# Designing an antibody against a Bradyrhizobium DUF6894 domain-containing protein

Target sequence: MARFYFNLEGKQNVDDPGGLAFENEPQAFRAAQRLATDLASVKPALRGKTCVVVTRKDRLESYYLSV

Starting antibody Fv, numbered sequentially along each chain: VH: QVQLQQSGPRLVRPSQTLSLTCAISGDSISSKDVEWSWIRQSPSRGLEWLGRTFYDGSWKNDYAVSVKSRITVNPDTSRNQFTLQLNSVTPEDTALYYCARLRSSRDGSGTVIFDYWGQGTLVTVSS VL: QSALTQPASVSGSPGQSITISCTGTSSGIRLADAINWYQQHPDKAPKVLLYENSKRASGVSSRFSGSKSGNTASLTISGLQAEDQADYHCSSTDIFEGFVFGGGTKLTVL

Here is the predicted structure of the unmutated complex.
């Protein structure tokens, strides 16, 4: 279990204040992909201009998924 | 078996602070795999998440935008319980208040659920 | 004002199948395109029924099923029984608001 944060960077910038606990990275990345897909549908102006940025507590790596 | 037991006053005057307590048995409030939330229910708004507290090496909070200026959720590790404080209440805060545990599903789906709930406390805000 | 819209009430007779809808609006930003369902009997707390659109929680009868197509999730109850009379709430996770619930649907078993 680890805590993952789902931020927006680009045309819209949002910091995830609390994150969510997931069992592993594949689980968190599936949640991030669903978020990116939903944003592309709900807010089409963000497409190609905003990323979902997944971070993990105590890790330096950031993973970017294009909206 | 996880159980959440609520306590607190059922009548609060406008402008005062609403305070409720949720006592946990069968789990630790400091468990890193779960989070602790307050949710309220009213006829006009239905179920409404208010905020959470959780432990990830330190205590963190996350609050709904609609109440974040007035809400505090506090853990009490020595008593294995957590509290809700909602300041400056109005009659619009009259609701049935629940505490609940949030957990990710164990099947690897990446979905989170409220799997245990307290019994509910009806709080009336009236002069 | 909820980002998830449900009918206020539905009804059915014992043995019938009924469906409760949950439709997302364009006003919310969800962390996932996944809908959970909670069952709430009178004077009881909600309990999780389905998660991730269609997966049954432990101990939930196979008479309860779920699906999602586009922006609408559906809960279907087959073989309707008197004890199914309850309120049903859909929910999702919103990146800004945390956790969002539909307005709830009262199911009456005639």
């Amino acid at each position: 279990m680890a805590r993952f944060y789902f931020n927006l960077e680009g045309k819209q910038n949002v910091d995830d204040p609390g994150g969510l606990a997931f069992e592993n990275e594949p689980q968190a990345f599936r949640a991030a992909q669903r978020l990116a897909t939903d944003l592309a549908s709900v807010k089409p102006a963000l497409r190609g201009k905003t990323c979902v940025v997944v971070t993990r507590k105590d890790r330096l790596e950031s993973y970017y998924l294009s909206v | 078996q996880v159980q959440l037991q609520q306590s607190g006053p059922r009548l609060v005057r406008p402008s005062q602070t609403l305070s409720l307590t949720c006592a946990i048995s069968g789990d630790s409030i400091s468990s890193k795999d779960v989070e602790w939330s307050w949710i309220r229910q009213s006829p006009s708004r239905g179920l409404e998440w208010l905020g959470r507290t959780f432990y990830d090496g330190s205590w963190k909070n996350d609050y709904a935008v609609s109440v974040k200026s007035r809400i505090t959720v506090n853990p009490d590790t020595s008593r294995n319980q957590f509290t809700l404080q909602l300041n400056s209440v109005t009659p619009e805060d009259t609701a049935l208040y629940y505490c609940a545990r949030l957990r990710s599903s164990r099947d690897g789906s990446g979905t989170v659920i409220f799997d245990y709930w307290g019994q509910g406390t009806l709080v009336t805000v009236s002069s | 004002q909820s980002a998830l819209t449900q009918p206020a009430s539905v009804s059915g007779s014992p043995g019938q199948s009924i469906t409760i809808s949950c439709t997302g609006t364009s006003s919310g930003i969800r962390l996932a395109d996944a809908i959970n369902w909670y069952q709430q009997h009178p004077d009881k707390a909600p309990k999780v029924l389905l998660y991730e659109n269609s997966k049954r929680a432990s101990g939930v009868s196979s008479r309860f099923s779920g699906s999602k197509s586009g922006n609408t999730a559906s809960l279907t109850i087959s073989g309707l029984q008197a004890e199914d009379q309850a309120d049903y709430h859909c929910s999702s996770t919103d990146i800004f608001e945390g956790f969002v619930f539909g307005g709830g649907t009262k199911l009456t078993v005639l």

All structures and binding effects described here are computed, not measured.

## Heavy F54D

What does heavy F54D, an acid replacing a ring in CDR-H2, do to the starting template?

Prediction: Computed binding goes down, so F54 stays. Neither antibody is placed reliably on the target, so contacts cannot say why.

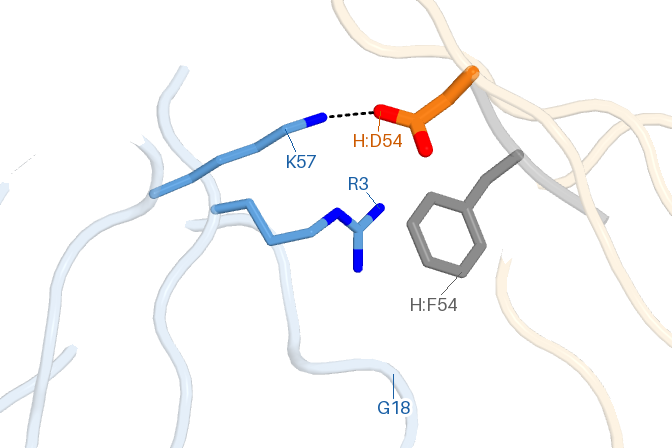
Heavy F54D near target R3, G18 and K57, with the old side chain gray, the new one orange and target residues blue. Here and below, any dashes link polar atoms that lie close in one sampled model; the text follows the consensus of the predictions, so the two can differ.

## Heavy S109T

Does the methyl group that heavy S109T adds to CDR-H3 matter?

Prediction: The mutation is predicted to be neutral and is dropped. The binding geometry remains uncertain.

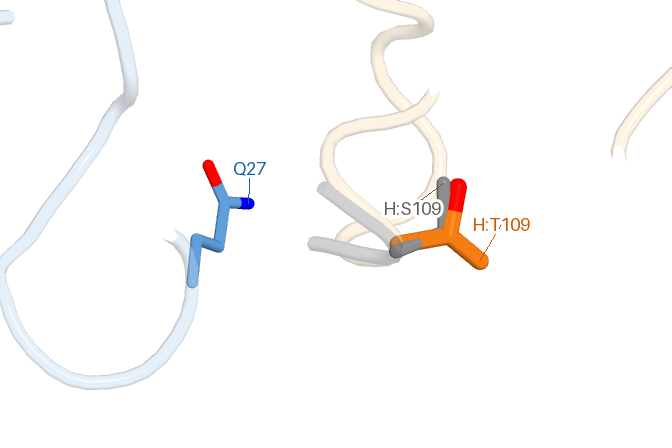
Heavy S109T near target Q27.

## Heavy K60D + light S27D + T93Y + F96Y

What follows from acids in CDR-H2 and CDR-L1, together with two tyrosines in CDR-L3?

Prediction: The modelled interface improves greatly, and this candidate becomes the template. A credible binding geometry now emerges. Heavy D60 forms a salt bridge with target K57, which the former lysine may have repelled. Light Y93 lies against target D16 and L20, hydrogen bonding to D16 and the G19 backbone. Light Y96 rests on target V14, while light D27 finds no lasting partner. No mutation can be credited alone.

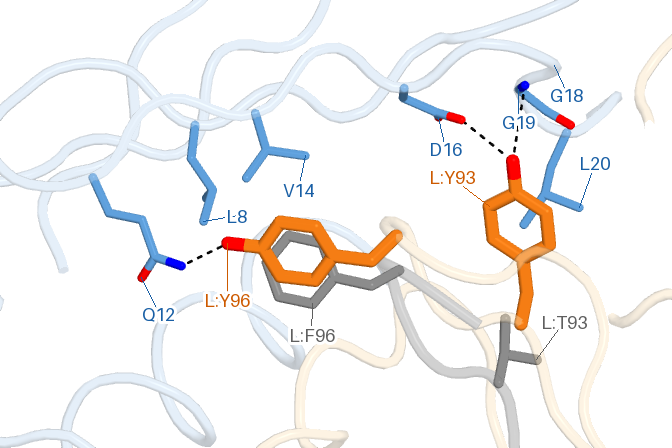
Light T93Y + F96Y with target V14, D16, G19 and L20.

## Heavy R52D

How does heavy R52D, a charge reversal in CDR-H2, fare?

Prediction: It comes out far behind in the prediction. Although heavy R52 sits near the similarly charged target R3, it contacts target G18 and hydrogen bonds to the G19 backbone. With aspartate, the antibody's placement becomes uncertain, suggesting that arginine's reach outweighs the repulsion.

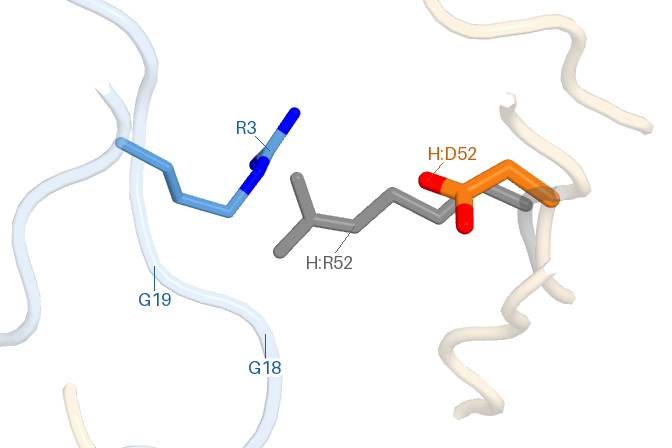
Heavy R52D overlaid on the template's pose, with target R3, G18 and G19.

## Heavy E35W

What happens when heavy E35W puts a large ring in CDR-H1?

Prediction: Computed binding goes down sharply. The salt bridge from heavy E35 to target R3 disappears, and no dependable arrangement remains. Lost charge, added bulk or both could be responsible.

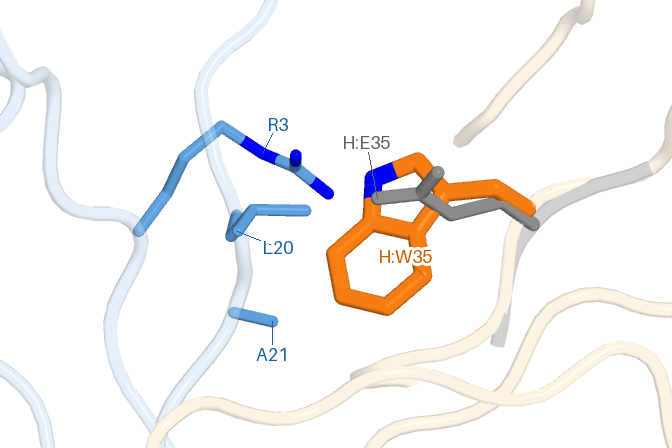
Heavy E35W overlaid on the template's pose, with target R3, L20 and A21.

## Heavy R106S

What does trading a CDR-H3 arginine for serine do?

Prediction: Heavy R106S is predicted to strengthen binding and joins the template. Neither residue touches the target consistently, so the effect is presumably indirect. Elsewhere, heavy D56 gains contact with target K57, and light L31 with target F6 and L20, while light I95 leaves target L35.

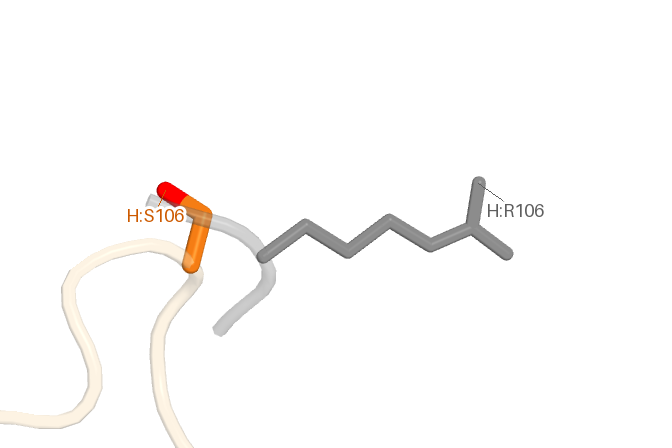
Heavy R106S, with no target residue near enough to draw.

## Heavy L102E

How does an acid compare with leucine at this CDR-H3 position?

Prediction: Heavy L102E comes out ahead in the prediction and is carried forward. The leucine has no stable target contact, whereas glutamate grazes target R3, perhaps attracted by its charge.

The antibody also shifts. Heavy R52 moves its hydrogen bond from the backbone of target G19 to that of G18. Heavy D60 settles against target K57, and the heavy N61 backbone hydrogen bonds to that lysine. Heavy D56 loses its contact with target K57 and its salt bridge to R3.

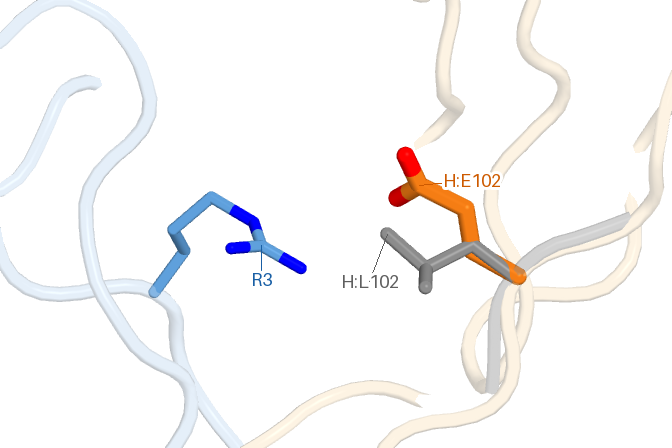
Heavy L102E near target R3, with the earlier antibody overlaid on the new pose.

## Light I95E

What does light I95E do by adding a charge to CDR-L3?

Prediction: Computed binding holds about level, and I95 stays. Isoleucine contacts target L8, D16 and L35. Glutamate keeps the L8 contact but brings its negative charge near D16, an apparent cost that the outcome does not reflect.

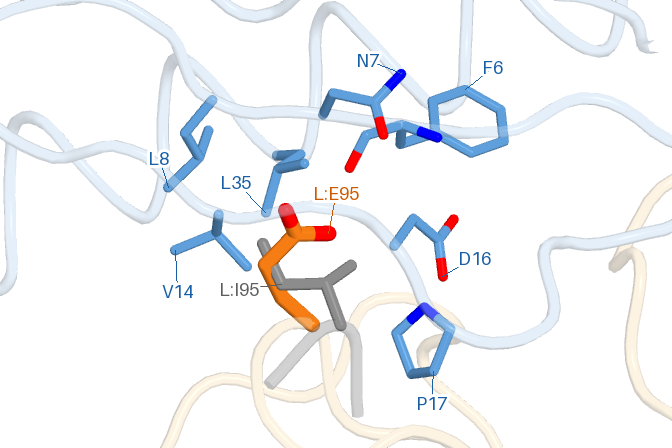
Light I95E with target L8, D16 and L35.

## Heavy E35D + D56N + G110W + light Y96K

How do these mutations across the heavy CDRs and CDR-L3 add up?

Prediction: The set is predicted to be neutral and is not kept. Heavy D35 preserves the salt bridge to target R3, and heavy N56 removes a negative charge beside target D58. Heavy W110 lies against target F22, A31 and R34, where glycine offers little contact. Light K96 still meets target V14 but lacks tyrosine's hydrogen bonds to Q12 and K43. Elsewhere, heavy D60 gains a salt bridge to target K57, and light I95 loses target L35. Gains and losses may cancel.

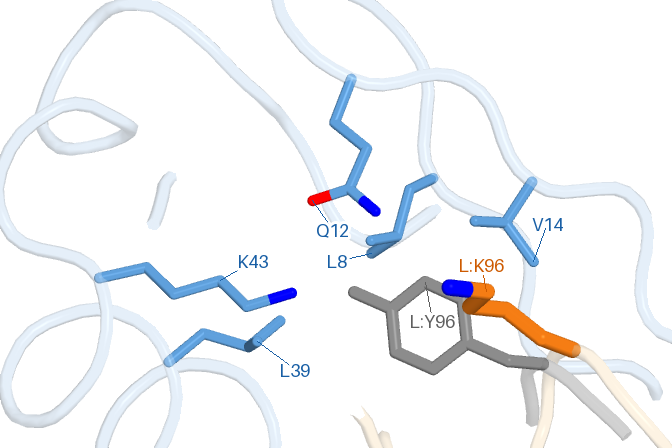
Light Y96K with target Q12, V14 and K43.

## Heavy D60E + light I29N + Y93F + Y96F

What if a longer CDR-H2 acid and a polar CDR-L1 residue accompany the removal of two CDR-L3 hydroxyls?

Prediction: The modelled interface deteriorates severely. Heavy E60 still touches target K57 but approaches the acidic D58. Light N29 gives up isoleucine's contact with target L39. The phenylalanines retain some packing, but light F93 loses the hydrogen bonds to target D16, G18 and G19, and light F96 those to target Q12 and K43. Any of these could contribute.

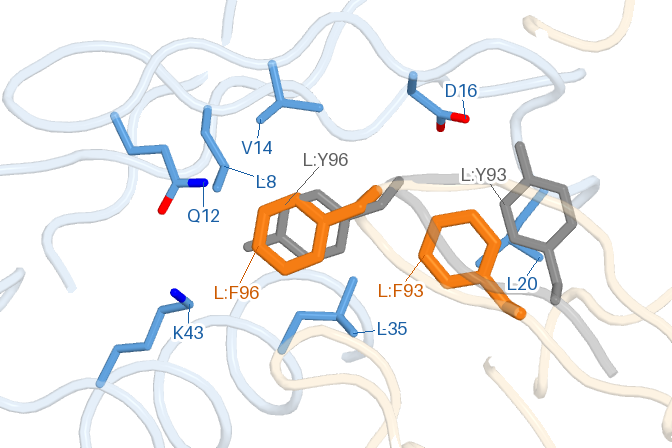
Light Y93F + Y96F with target Q12, D16, L20 and K43.

## Heavy D33M + G108Y + light R30S + L31Y

What comes of changing CDR-H1, CDR-H3 and CDR-L1 together?

Prediction: This candidate is predicted to weaken binding greatly. Light Y31 keeps leucine's contact with target L35 but loses F6, L20 and the backbone hydrogen bond to R34, a possible but unisolated cause. Heavy M33 meets target M1 more fully than aspartate does, while heavy Y108, like glycine, only brushes target F22. Light position 30 stays unengaged.

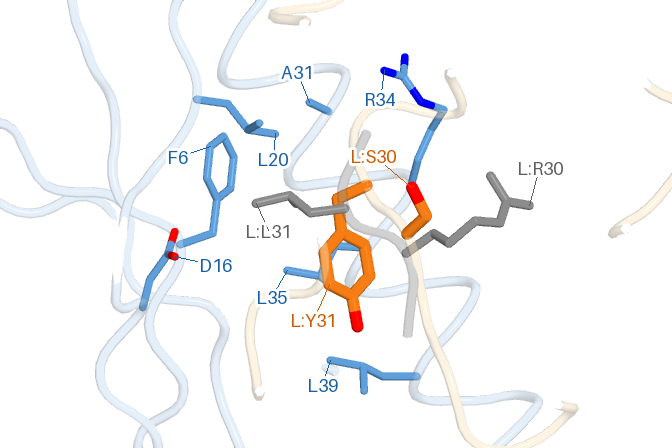
Light R30S + L31Y with target F6, L20, R34 and L35.

## Light L31I

Does moving the side-chain branch at this CDR-L1 position matter?

Prediction: Light L31I comes out about even in the prediction, and the template keeps leucine. Isoleucine retains target F6, L20 and the backbone hydrogen bond to R34. It loses target L35, which light I29 picks up, perhaps compensating.

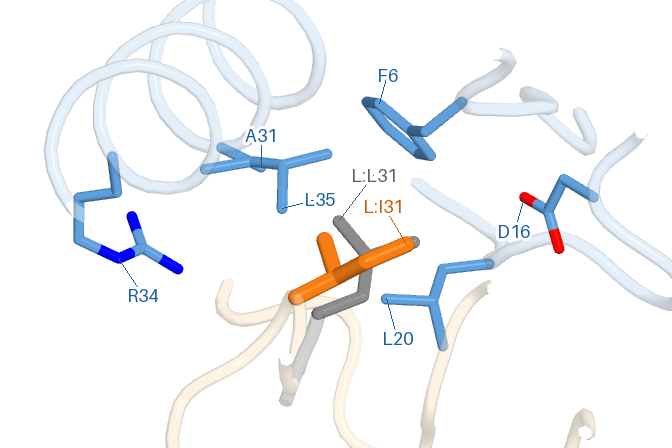
Light L31I with target F6, L20, R34 and L35.

## Heavy G110Y

How does tyrosine fare in place of this CDR-H3 glycine?

Prediction: Heavy G110Y is predicted to be strongly deleterious. Glycine skims target L20, A21 and F22, whereas tyrosine sits against L20 and F22 and hydrogen bonds to R34. These added contacts do not explain the drop. Nor does size alone, since tryptophan here is part of a neutral candidate.

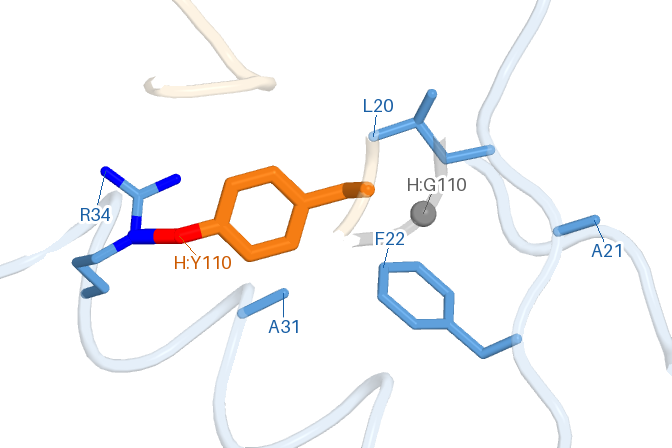
Heavy G110Y with target L20, F22 and R34.

## Light E97N

What does light E97N do by removing a charge from CDR-L3?

Prediction: Computed binding is essentially unchanged, so E97 remains. Both residues make only glancing contact with target P17, which suggests a peripheral position.

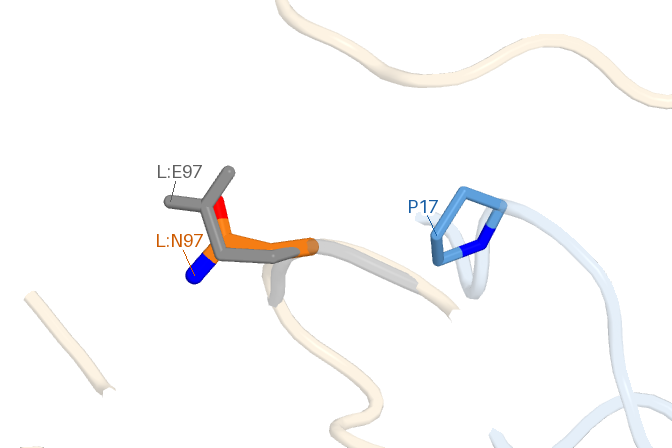
Light E97N beside target P17.

## Heavy S104T + G108K + light L31F + Y93F

What if two CDR-H3 mutations accompany phenylalanines in CDR-L1 and CDR-L3?

Prediction: Computed binding goes down steeply. Heavy T104 firms up serine's faint contacts with target M1 and A21, and heavy K108 merely grazes target F22. Light F31 adds target A31 but loses the backbone hydrogen bond to R34. Light F93 retains only target L20. The lost hydrogen bonds are a plausible cause, though no mutation is isolated.

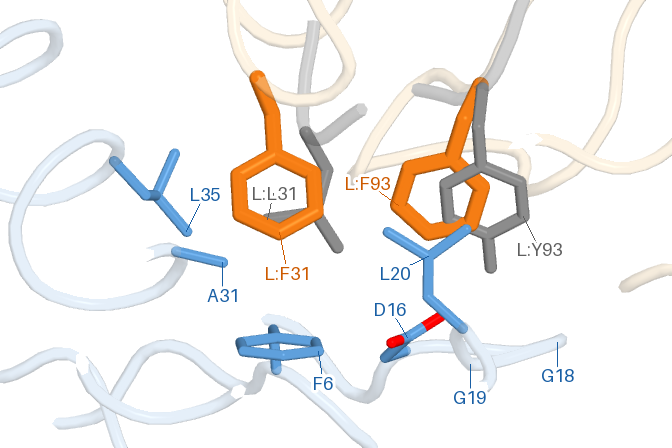
Light L31F + Y93F with target F6, D16, G18, G19 and L20.

## Heavy E102Q + G110V + light A32W + Y96Q

What results from two glutamines, plus extra bulk in CDR-H3 and CDR-L1?

Prediction: The candidate falls far behind the template in the prediction. Heavy Q102 loses glutamate's faint contact with target R3, and light Q96 lacks tyrosine's hydrogen bonds to target Q12 and K43. Heavy V110 gains packing against target L20 and F22, and light W32 against target F6 and L20. Light L31, possibly displaced, loses target L20, while heavy D60 gains a salt bridge to target K57. The individual effects cannot be separated.

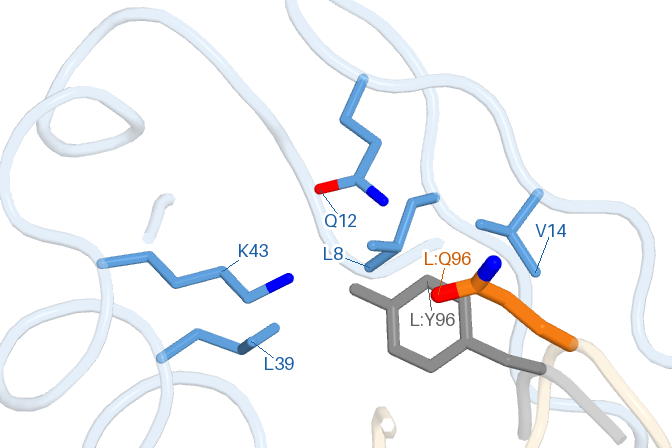
Light Y96Q with target Q12, V14 and K43.

## What do the predictions favor?

The best design carries heavy K60D + L102E + R106S + light S27D + T93Y + F96Y. It is confidently modelled, with computed binding far above the start.

Final sequence: VH: QVQLQQSGPRLVRPSQTLSLTCAISGDSISSKDVEWSWIRQSPSRGLEWLGRTFYDGSWDNDYAVSVKSRITVNPDTSRNQFTLQLNSVTPEDTALYYCARERSSSDGSGTVIFDYWGQGTLVTVSS VL: QSALTQPASVSGSPGQSITISCTGTSDGIRLADAINWYQQHPDKAPKVLLYENSKRASGVSSRFSGSKSGNTASLTISGLQAEDQADYHCSSYDIYEGFVFGGGTKLTVL

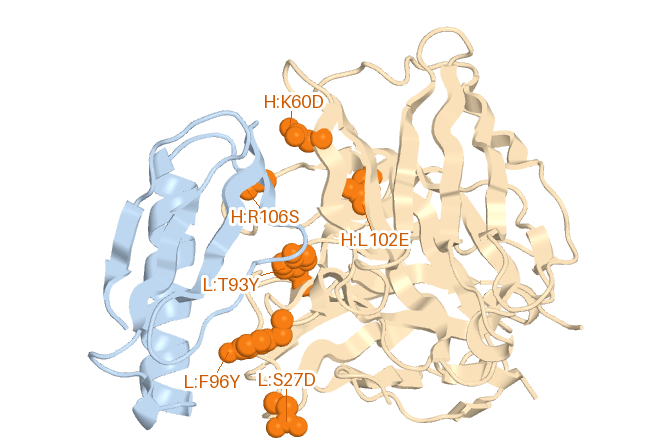
The final complex, with the target pale blue, the antibody pale orange and mutated side chains as orange spheres.

On the heavy chain, the predictions favor acids facing the target's basic residues: positions 35 and 102 near target R3, and 60 and framework D62 near target K57. They also favor heavy F54 against both of those residues, the long heavy R52 reaching the target backbone at G18, and serine over arginine at heavy 106.

On the light chain, they favor leucine or isoleucine at 31, against the hydrophobic target F6 and L20. Light Y93 appears to suit target D16 through L20 by combining packing with hydrogen bonds. Light Y96 does likewise around target Q12, V14 and K43, although one neutral candidate lacks it. Neither tyrosine is tested alone.

The predictions argue against heavy E35W, R52D, F54D and G110Y. Less certainly, because the evidence comes from combinations, they disfavor a ring at light 31 and removal of the light Y93 hydroxyl.